# Nanobody mutations against a bacterial secretion system C-terminal sorting domain-containing protein

Target sequence: MITPNEFAISQNYPNPFNPTTVISFSLPVAGLVNLEVFNINGRNVGSAQDRPLRDGWMEAGQHNITFDGSDLPSGIYFARMTAEDYTQTQKLVLLK

Starting nanobody: EVQLVESGGGLVQAGGSLRLSCVASGIISDDTVMAWYRQPPGNERDWVATIFQDETYYADSVKGRFTVSRDNAKNTLYLQMNSLEPEDTATYYCWDLDRDIWGQGTLVTVSS

The site on this bacterial protein combines a surface of strands with a loop. The target's strands present hydrophobic side chains (Phe38, Ile76, Phe78), charged ones (Glu36, Arg80, Lys91) and polar ones (Thr82, Thr87, Gln88, Thr89). The loop supplies Ile40, Asn41, Gly42 and Asn44. The starting nanobody meets this site with all three CDRs and with its framework residues Tyr37 and Trp47. Numbering runs sequentially along each chain, with no antibody scheme applied.

All structures and binding outcomes here are computer predictions, not measurements. Each candidate is made from the current lead, initially the starting nanobody, and compared with it.

## Candidate 1: L97Y

Once L97Y is in the sequence, affinity is predicted to be lower. The nanobody's Leu97, in CDR3, rests against the target's Phe38 and Arg80, and its backbone hydrogen bonds to Arg80. Tyrosine could in principle stack on either side chain, but this variant has no reliable binding geometry. Its broad, rigid ring may fit poorly where leucine sits. The current lead keeps Leu97.

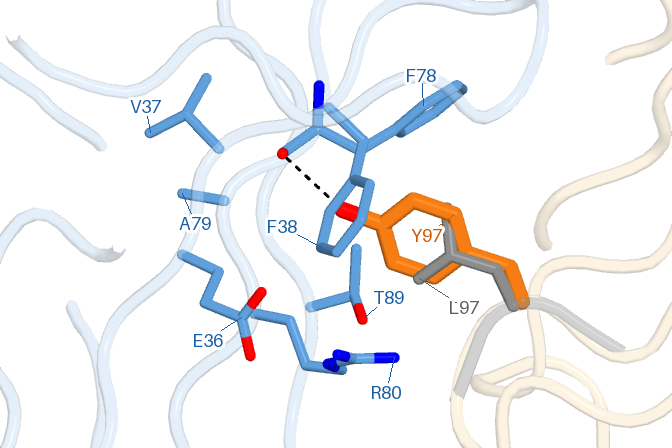
L97Y near the target's Phe38, Phe78 and Arg80, with the old side chain in gray, the new one in orange and target residues in blue. Only one of the repeated predictions is pictured each time, with dashes for its possible hydrogen bonds; the text goes by what most predictions agree on, which may be fewer bonds.

## Candidate 2: T50E

A quick pass on T50E suggests that it hurts predicted binding. Thr50, in CDR2, hydrogen bonds to the backbone of the target's Ile40 and lies against Phe78. Glutamate is longer and has no hydroxyl to donate to a backbone carbonyl, and it would bring a charge next to hydrophobic groups. That is a plausible cost, although the variant's placement is too uncertain to confirm it. Thr50 stays.

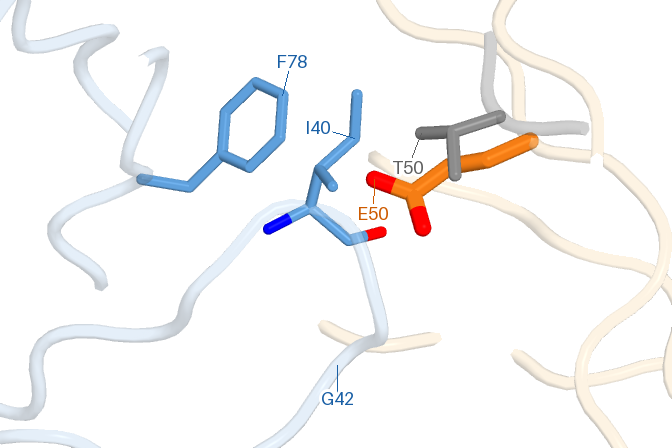
T50E beside the target's Ile40, Gly42 and Phe78.

## Candidate 3: E55Y

E55Y weakens predicted binding. Glu55, also in CDR2, lies along the target's Lys91 and forms a salt bridge with it. Tyrosine might still cover the lysine's carbon chain, but it cannot supply the opposite charge. No dependable complex emerges, and losing the ion pair is the simplest interpretation. The mutation is dropped.

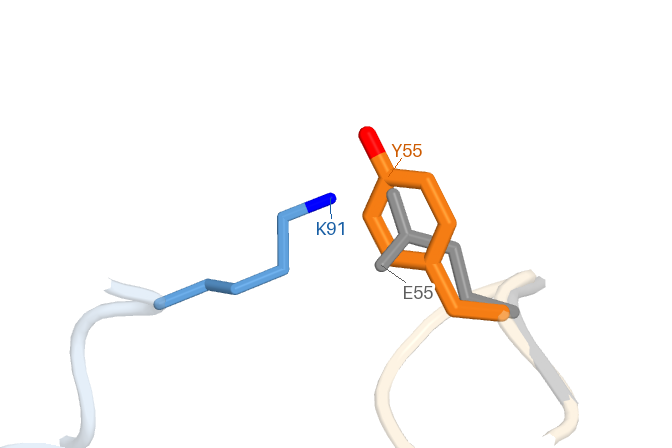
E55Y next to the target's Lys91, with the variant laid onto the earlier design's pose.

## Candidate 4: L97P

With L97P in place, affinity is expected to fall. Proline has less reach than leucine toward the target's Phe38 and Arg80. It also restricts the backbone and removes an amide hydrogen, at a position whose backbone bonds to Arg80. Either effect could unsettle CDR3, and the variant's binding mode is unresolved. Leu97 remains.

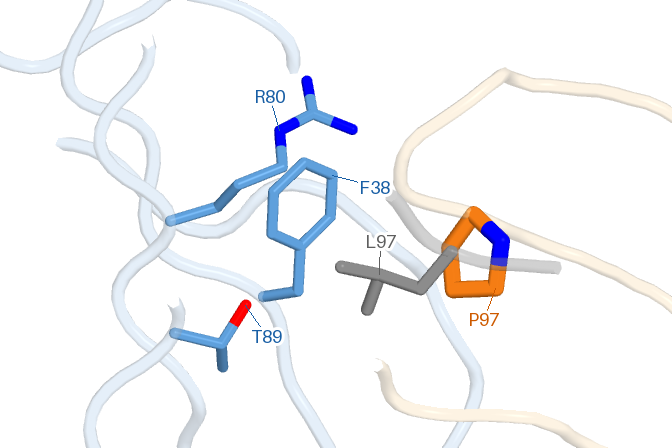
L97P overlaid on the earlier design's pose, with the target's Phe38, Arg80 and Thr89.

## Candidate 5: V33E

At first look, V33E seems to hurt modelled binding. Val33, in CDR1, sits against the target's Phe78 and Thr89. Glutamate would replace that compact hydrophobic contact with a longer side chain whose charge is costly to shield from water. This is an inference, since the variant cannot be placed with confidence. The current lead keeps Val33.

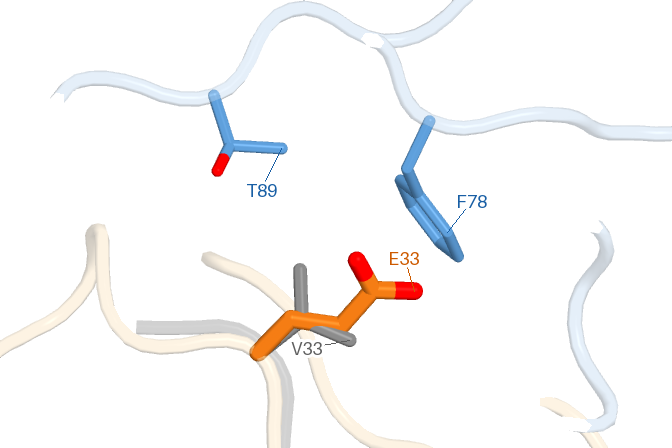
V33E near the target's Phe78 and Thr89, superimposed on the earlier design's pose.

## Candidate 6: L97D

L97D reduces predicted binding. An aspartate near the target's Arg80 might look like a ready salt bridge, but the prediction offers no trustworthy complex that shows one. The short, charged side chain probably gives up leucine's contact with the target's Phe38, and the target's Glu36 may repel it. It is not carried forward.

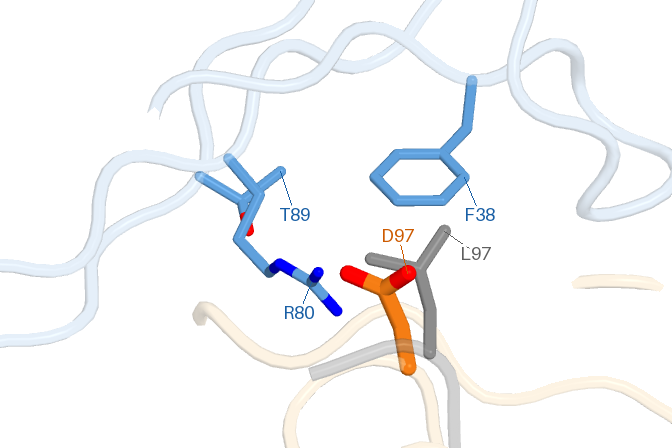
L97D laid onto the earlier design's pose, beside the target's Phe38, Arg80 and Thr89.

## Candidate 7: V33M

Once V33M is introduced, computed affinity is lower. Methionine preserves hydrophobic character at this CDR1 position, yet the way this variant binds is uncertain. Taken with V33E, that suggests size and shape matter against the target's Phe78 and Thr89, since both replacements are longer and more flexible than valine. Val33 stays.

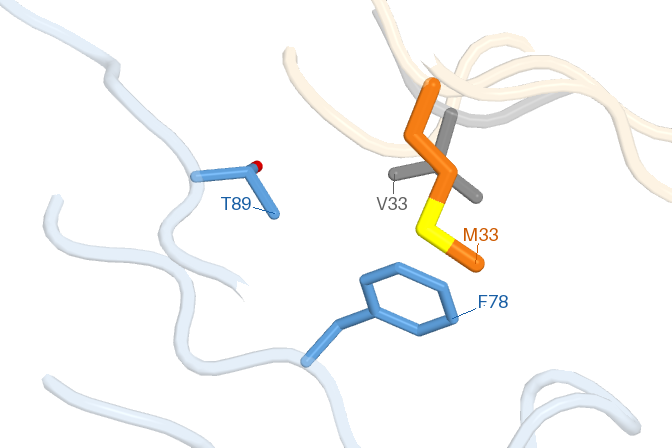
V33M with the target's Phe78 and Thr89.

## Candidate 8: T50K/F52Y

A quick pass on T50K/F52Y points to weaker predicted binding. Lysine removes the threonine that bonds to the backbone of the target's Ile40, and brings a long, charged chain toward Phe78. Tyrosine adds a hydroxyl to the nanobody's Phe52, which lies against the target's Phe78 and Thr89.

The pair yields no convincing arrangement on the target. The result agrees with T50E in suggesting that position 50 suits a small, neutral residue, but the two mutations cannot be judged separately. Neither is kept.

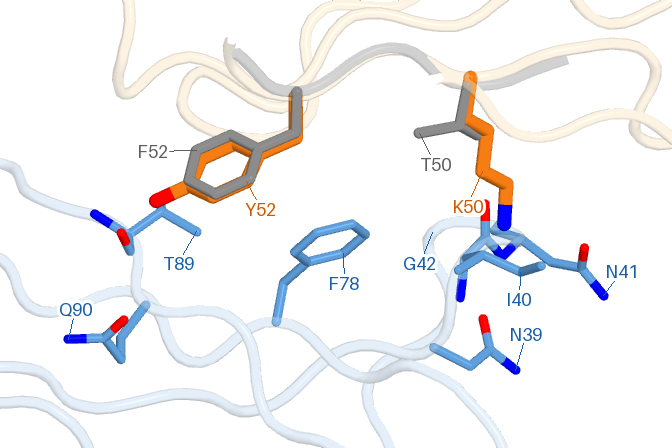
T50K/F52Y on the earlier design's pose, with the target's Ile40, Gly42, Phe78 and Thr89.

## Candidate 9: L97R

L97R improves predicted binding. Arginine keeps leucine's contact with the target's Phe38 and reaches further, forming a salt bridge with Glu36 and hydrogen bonds to Asn44 and the Gly42 backbone. Its carbon chain appears to do the hydrophobic work while its tip engages polar groups that leucine, tyrosine, proline and aspartate are poorly equipped to satisfy.

There are costs. Arg97 sits close to the like charge of the target's Arg80, and this position no longer shows its backbone bond there. The nanobody's Val33 gains the target's Phe38 but loses Thr89, while the nanobody's Tyr37 and Asp98 stop packing against the target's Asn41 and Thr87, respectively. The new polar network presumably outweighs all this, and L97R becomes the current lead.

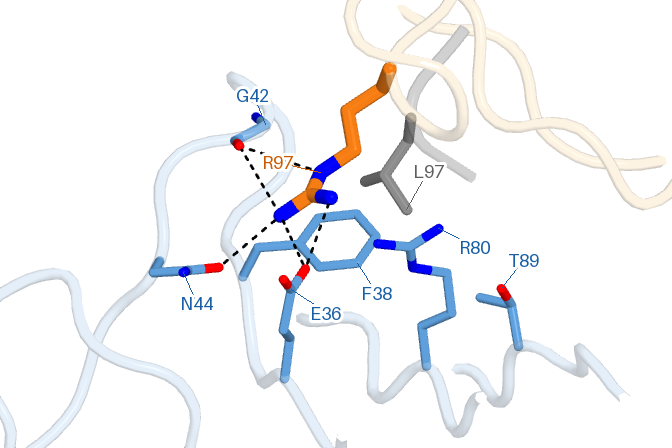
L97R among the target's Glu36, Phe38, Gly42, Asn44 and Arg80.

## Candidate 10: V33L/R97T

With V33L/R97T in the sequence, affinity is predicted to be much lower. Threonine is uncharged and too short to reproduce Arg97's links to the target's Glu36, Gly42 and Asn44. Leucine meanwhile adds bulk where Val33 meets the target's Phe38. No reliable complex is found, and either mutation or both could be responsible. The current lead keeps Val33 and Arg97.

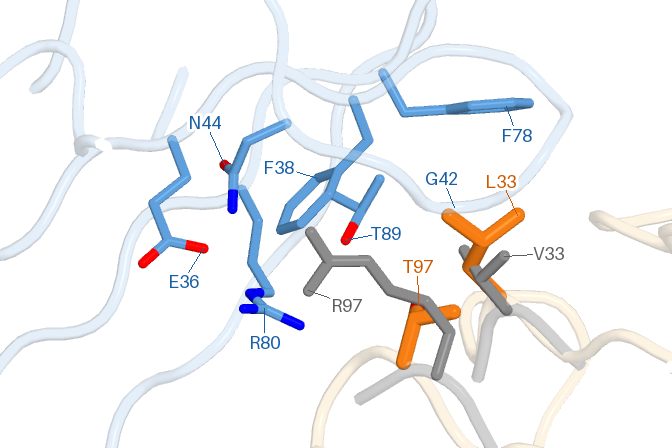
V33L/R97T with the target's Glu36, Phe38, Gly42, Asn44, Phe78 and Arg80.

## Candidate 11: R97K

On a quick pass, R97K seems to hurt computed binding. Lysine preserves a lot: the salt bridge with the target's Glu36, the contact with Phe38 and the hydrogen bond to the Gly42 backbone. It even restores the backbone bond to the target's Arg80, and the nanobody's Asp31 regains a hydrogen bond to the target's Gln88.

What goes missing is the bond to the target's Asn44, while the like charge of Arg80 remains nearby. Arginine's flat guanidinium group can probably serve more partners at once than lysine's single amine, so positive charge alone appears insufficient to match it. Arg97 stays.

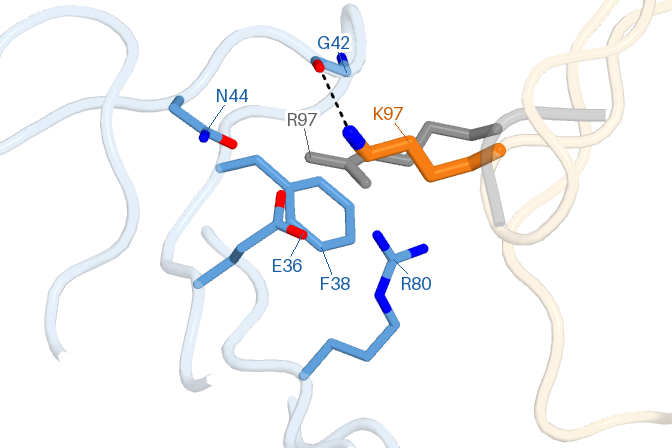
R97K near the target's Glu36, Phe38, Gly42, Asn44 and Arg80.

## Candidate 12: Y57S/D98Y

Y57S/D98Y greatly weakens predicted binding. In the current lead, Tyr57 of CDR2 covers the target's Ile40, Ile76 and Phe78, a hydrophobic patch that serine is too small to span. Asp98 of CDR3 lies against the target's Arg80 and bonds to it through the backbone, and tyrosine there may crowd the loop. With the variant's position undetermined and two mutations made together, the loss cannot be assigned to one. Both are discarded.

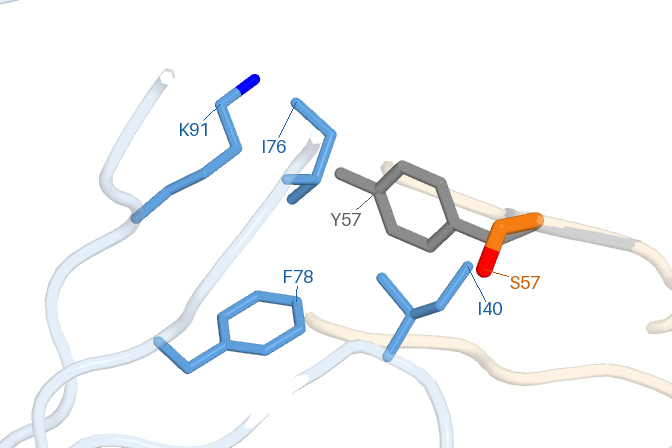
Y57S laid onto the earlier design's pose, with the target's Ile40, Ile76, Phe78 and Lys91.

## Candidate 13: Y57F

Once Y57F is in the sequence, expected affinity is about the same. Phenylalanine touches the same target residues as tyrosine: Ile40, Ile76 and Phe78. The ring therefore seems to provide the useful contact, with little contribution from the hydroxyl. Since there is no clear gain, the current lead retains Tyr57.

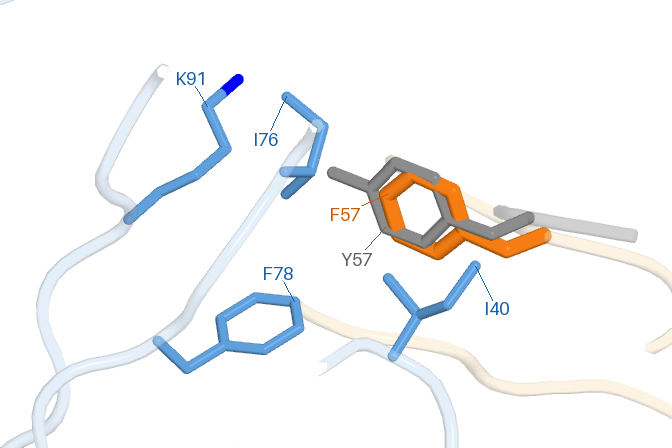
Y57F beside the target's Ile40, Ile76, Phe78 and Lys91.

## Candidate 14: D31K/D98N

A quick pass on D31K/D98N suggests that it greatly helps predicted binding. In the current lead, Asp31 of CDR1 only grazes the target's Gln88 and Thr89. Lys31 lies against Gln88 and makes a backbone-to-backbone hydrogen bond with Thr89. Asn98 keeps aspartate's contacts with the target's Arg80, adds packing against Thr87 and hydrogen bonds to both Thr87 and Thr89. The nanobody's Val33 also recovers the target's Thr89, and the nanobody's Arg99 now touches the target's Thr87.

Asparagine can both donate and accept hydrogen bonds, which may suit the two threonines, while lysine's long chain offers surface for packing. Together they seem to seat CDR1 and CDR3 more closely on this strand, though their separate contributions are unknown. Both join Arg97 in the current lead.

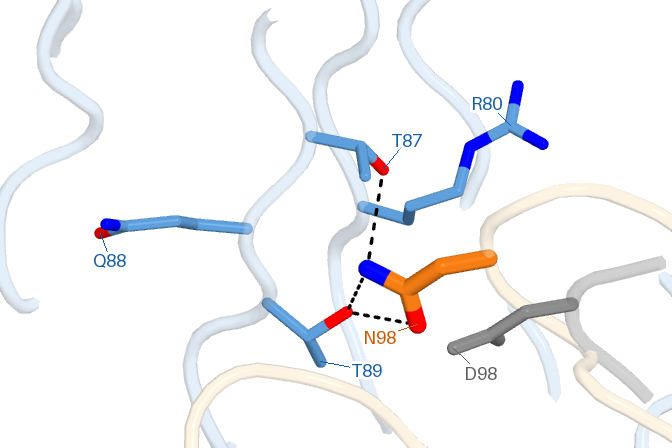
D98N with the target's Arg80, Thr87, Gln88 and Thr89.

## Candidate 15: R99Y

R99Y weakens modelled binding. Arg99, in CDR3, rests against the target's Thr87, and tyrosine does the same, so the contacts do not explain the drop. An effect on charge or loop shape is possible but unproven. Arg99 stays.

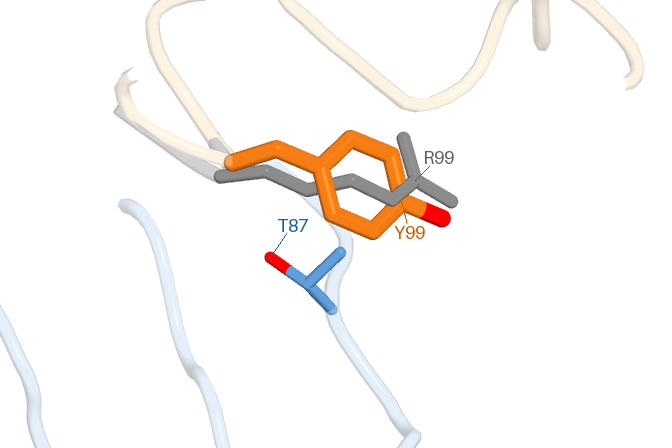
R99Y next to the target's Thr87.

## Candidate 16: T32Y

With T32Y in place, affinity is predicted to be higher. Thr32, in CDR1, hardly reaches the target's Thr87, whereas the larger tyrosine packs against it. The nanobody's Arg99 loses its own contact with that threonine, so the ring may be taking over the surface and covering it better. T32Y is carried into the current lead.

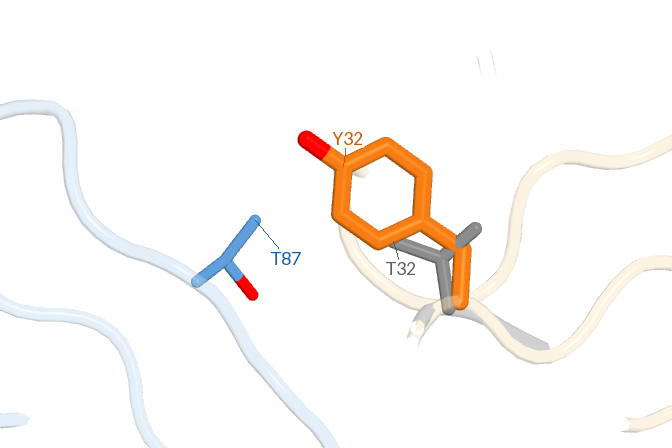
T32Y beside the target's Thr87.

## Candidate 17: R97M

At first look, R97M seems to hurt predicted binding. Methionine keeps the contact with the target's Phe38, makes a backbone bond to Arg80 and removes the nearby like charge. However, it gives up the Glu36 salt bridge and the bonds to Gly42 and Asn44.

Elsewhere, the nanobody's Phe52 gains contact with the target's Lys91, but Val33 loses the target's Phe38, Tyr57 loses the target's Phe78, and Asn98 loses its backbone bond to the target's Arg80. As with R97K, arginine's full polar network appears worth more than what replaces it. Arg97 is retained.

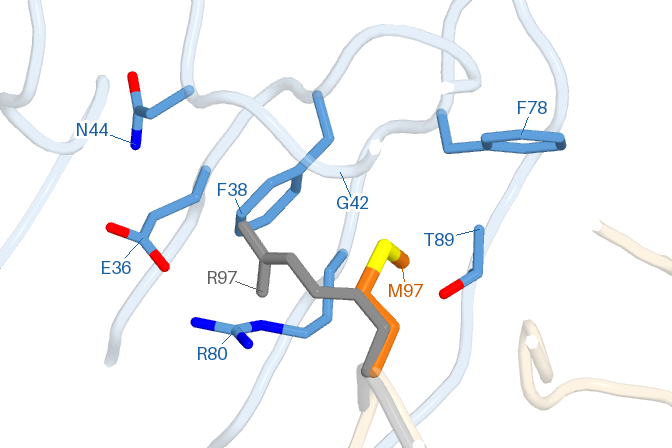
R97M with the target's Glu36, Phe38, Gly42, Asn44, Phe78 and Arg80.

## The design with D31K/T32Y/L97R/D98N

The best design overall is candidate 16, which carries D31K/T32Y/L97R/D98N. Its interface is modelled with confidence, and its predicted binding is far better than that of the starting nanobody.

Final nanobody: EVQLVESGGGLVQAGGSLRLSCVASGIISDKYVMAWYRQPPGNERDWVATIFQDETYYADSVKGRFTVSRDNAKNTLYLQMNSLEPEDTATYYCWDRNRDIWGQGTLVTVSS

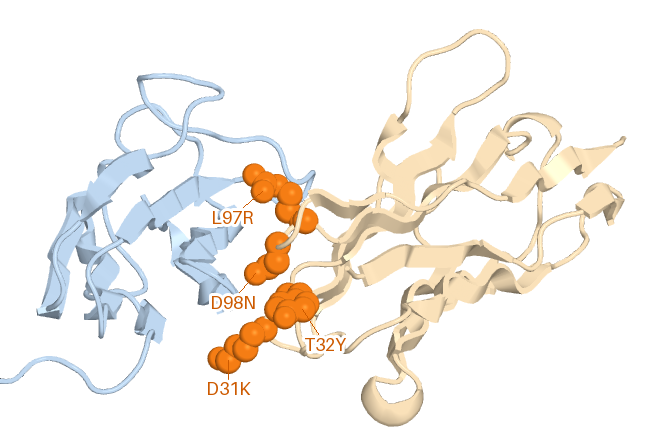
The whole final complex, with the target in pale blue, the nanobody in pale orange and the side chains that differ from the start as orange spheres.

## What this target wants from a binder

At nanobody position 97, the predictions favor arginine, which lies against the target's Phe38 while engaging Glu36, Gly42 and Asn44. Along the target's strand from Thr87 to Thr89, they favor an aromatic ring at nanobody position 32 and the pairing of Lys31 with Asn98, which adds packing and hydrogen bonds.

Over the target's hydrophobic patch around Phe78, the predictions favor a compact valine at nanobody position 33 and either tyrosine or phenylalanine at 57, with Phe52 alongside. They also favor a small hydrogen bond donor at 50, facing the target's Ile40 backbone, and an acidic residue at 55, opposite the target's Lys91. The nanobody's Tyr37, Trp47 and Trp95 contact the target's loop from Ile40 to Gly42, but are never mutated, so their importance is untested.

The predictions argue against longer side chains at nanobody position 33, long charged ones at 50, and tyrosine at 55 or 99. At 97 they disfavor tyrosine, proline and aspartate, and even lysine and methionine fall short because each reproduces only part of what arginine does.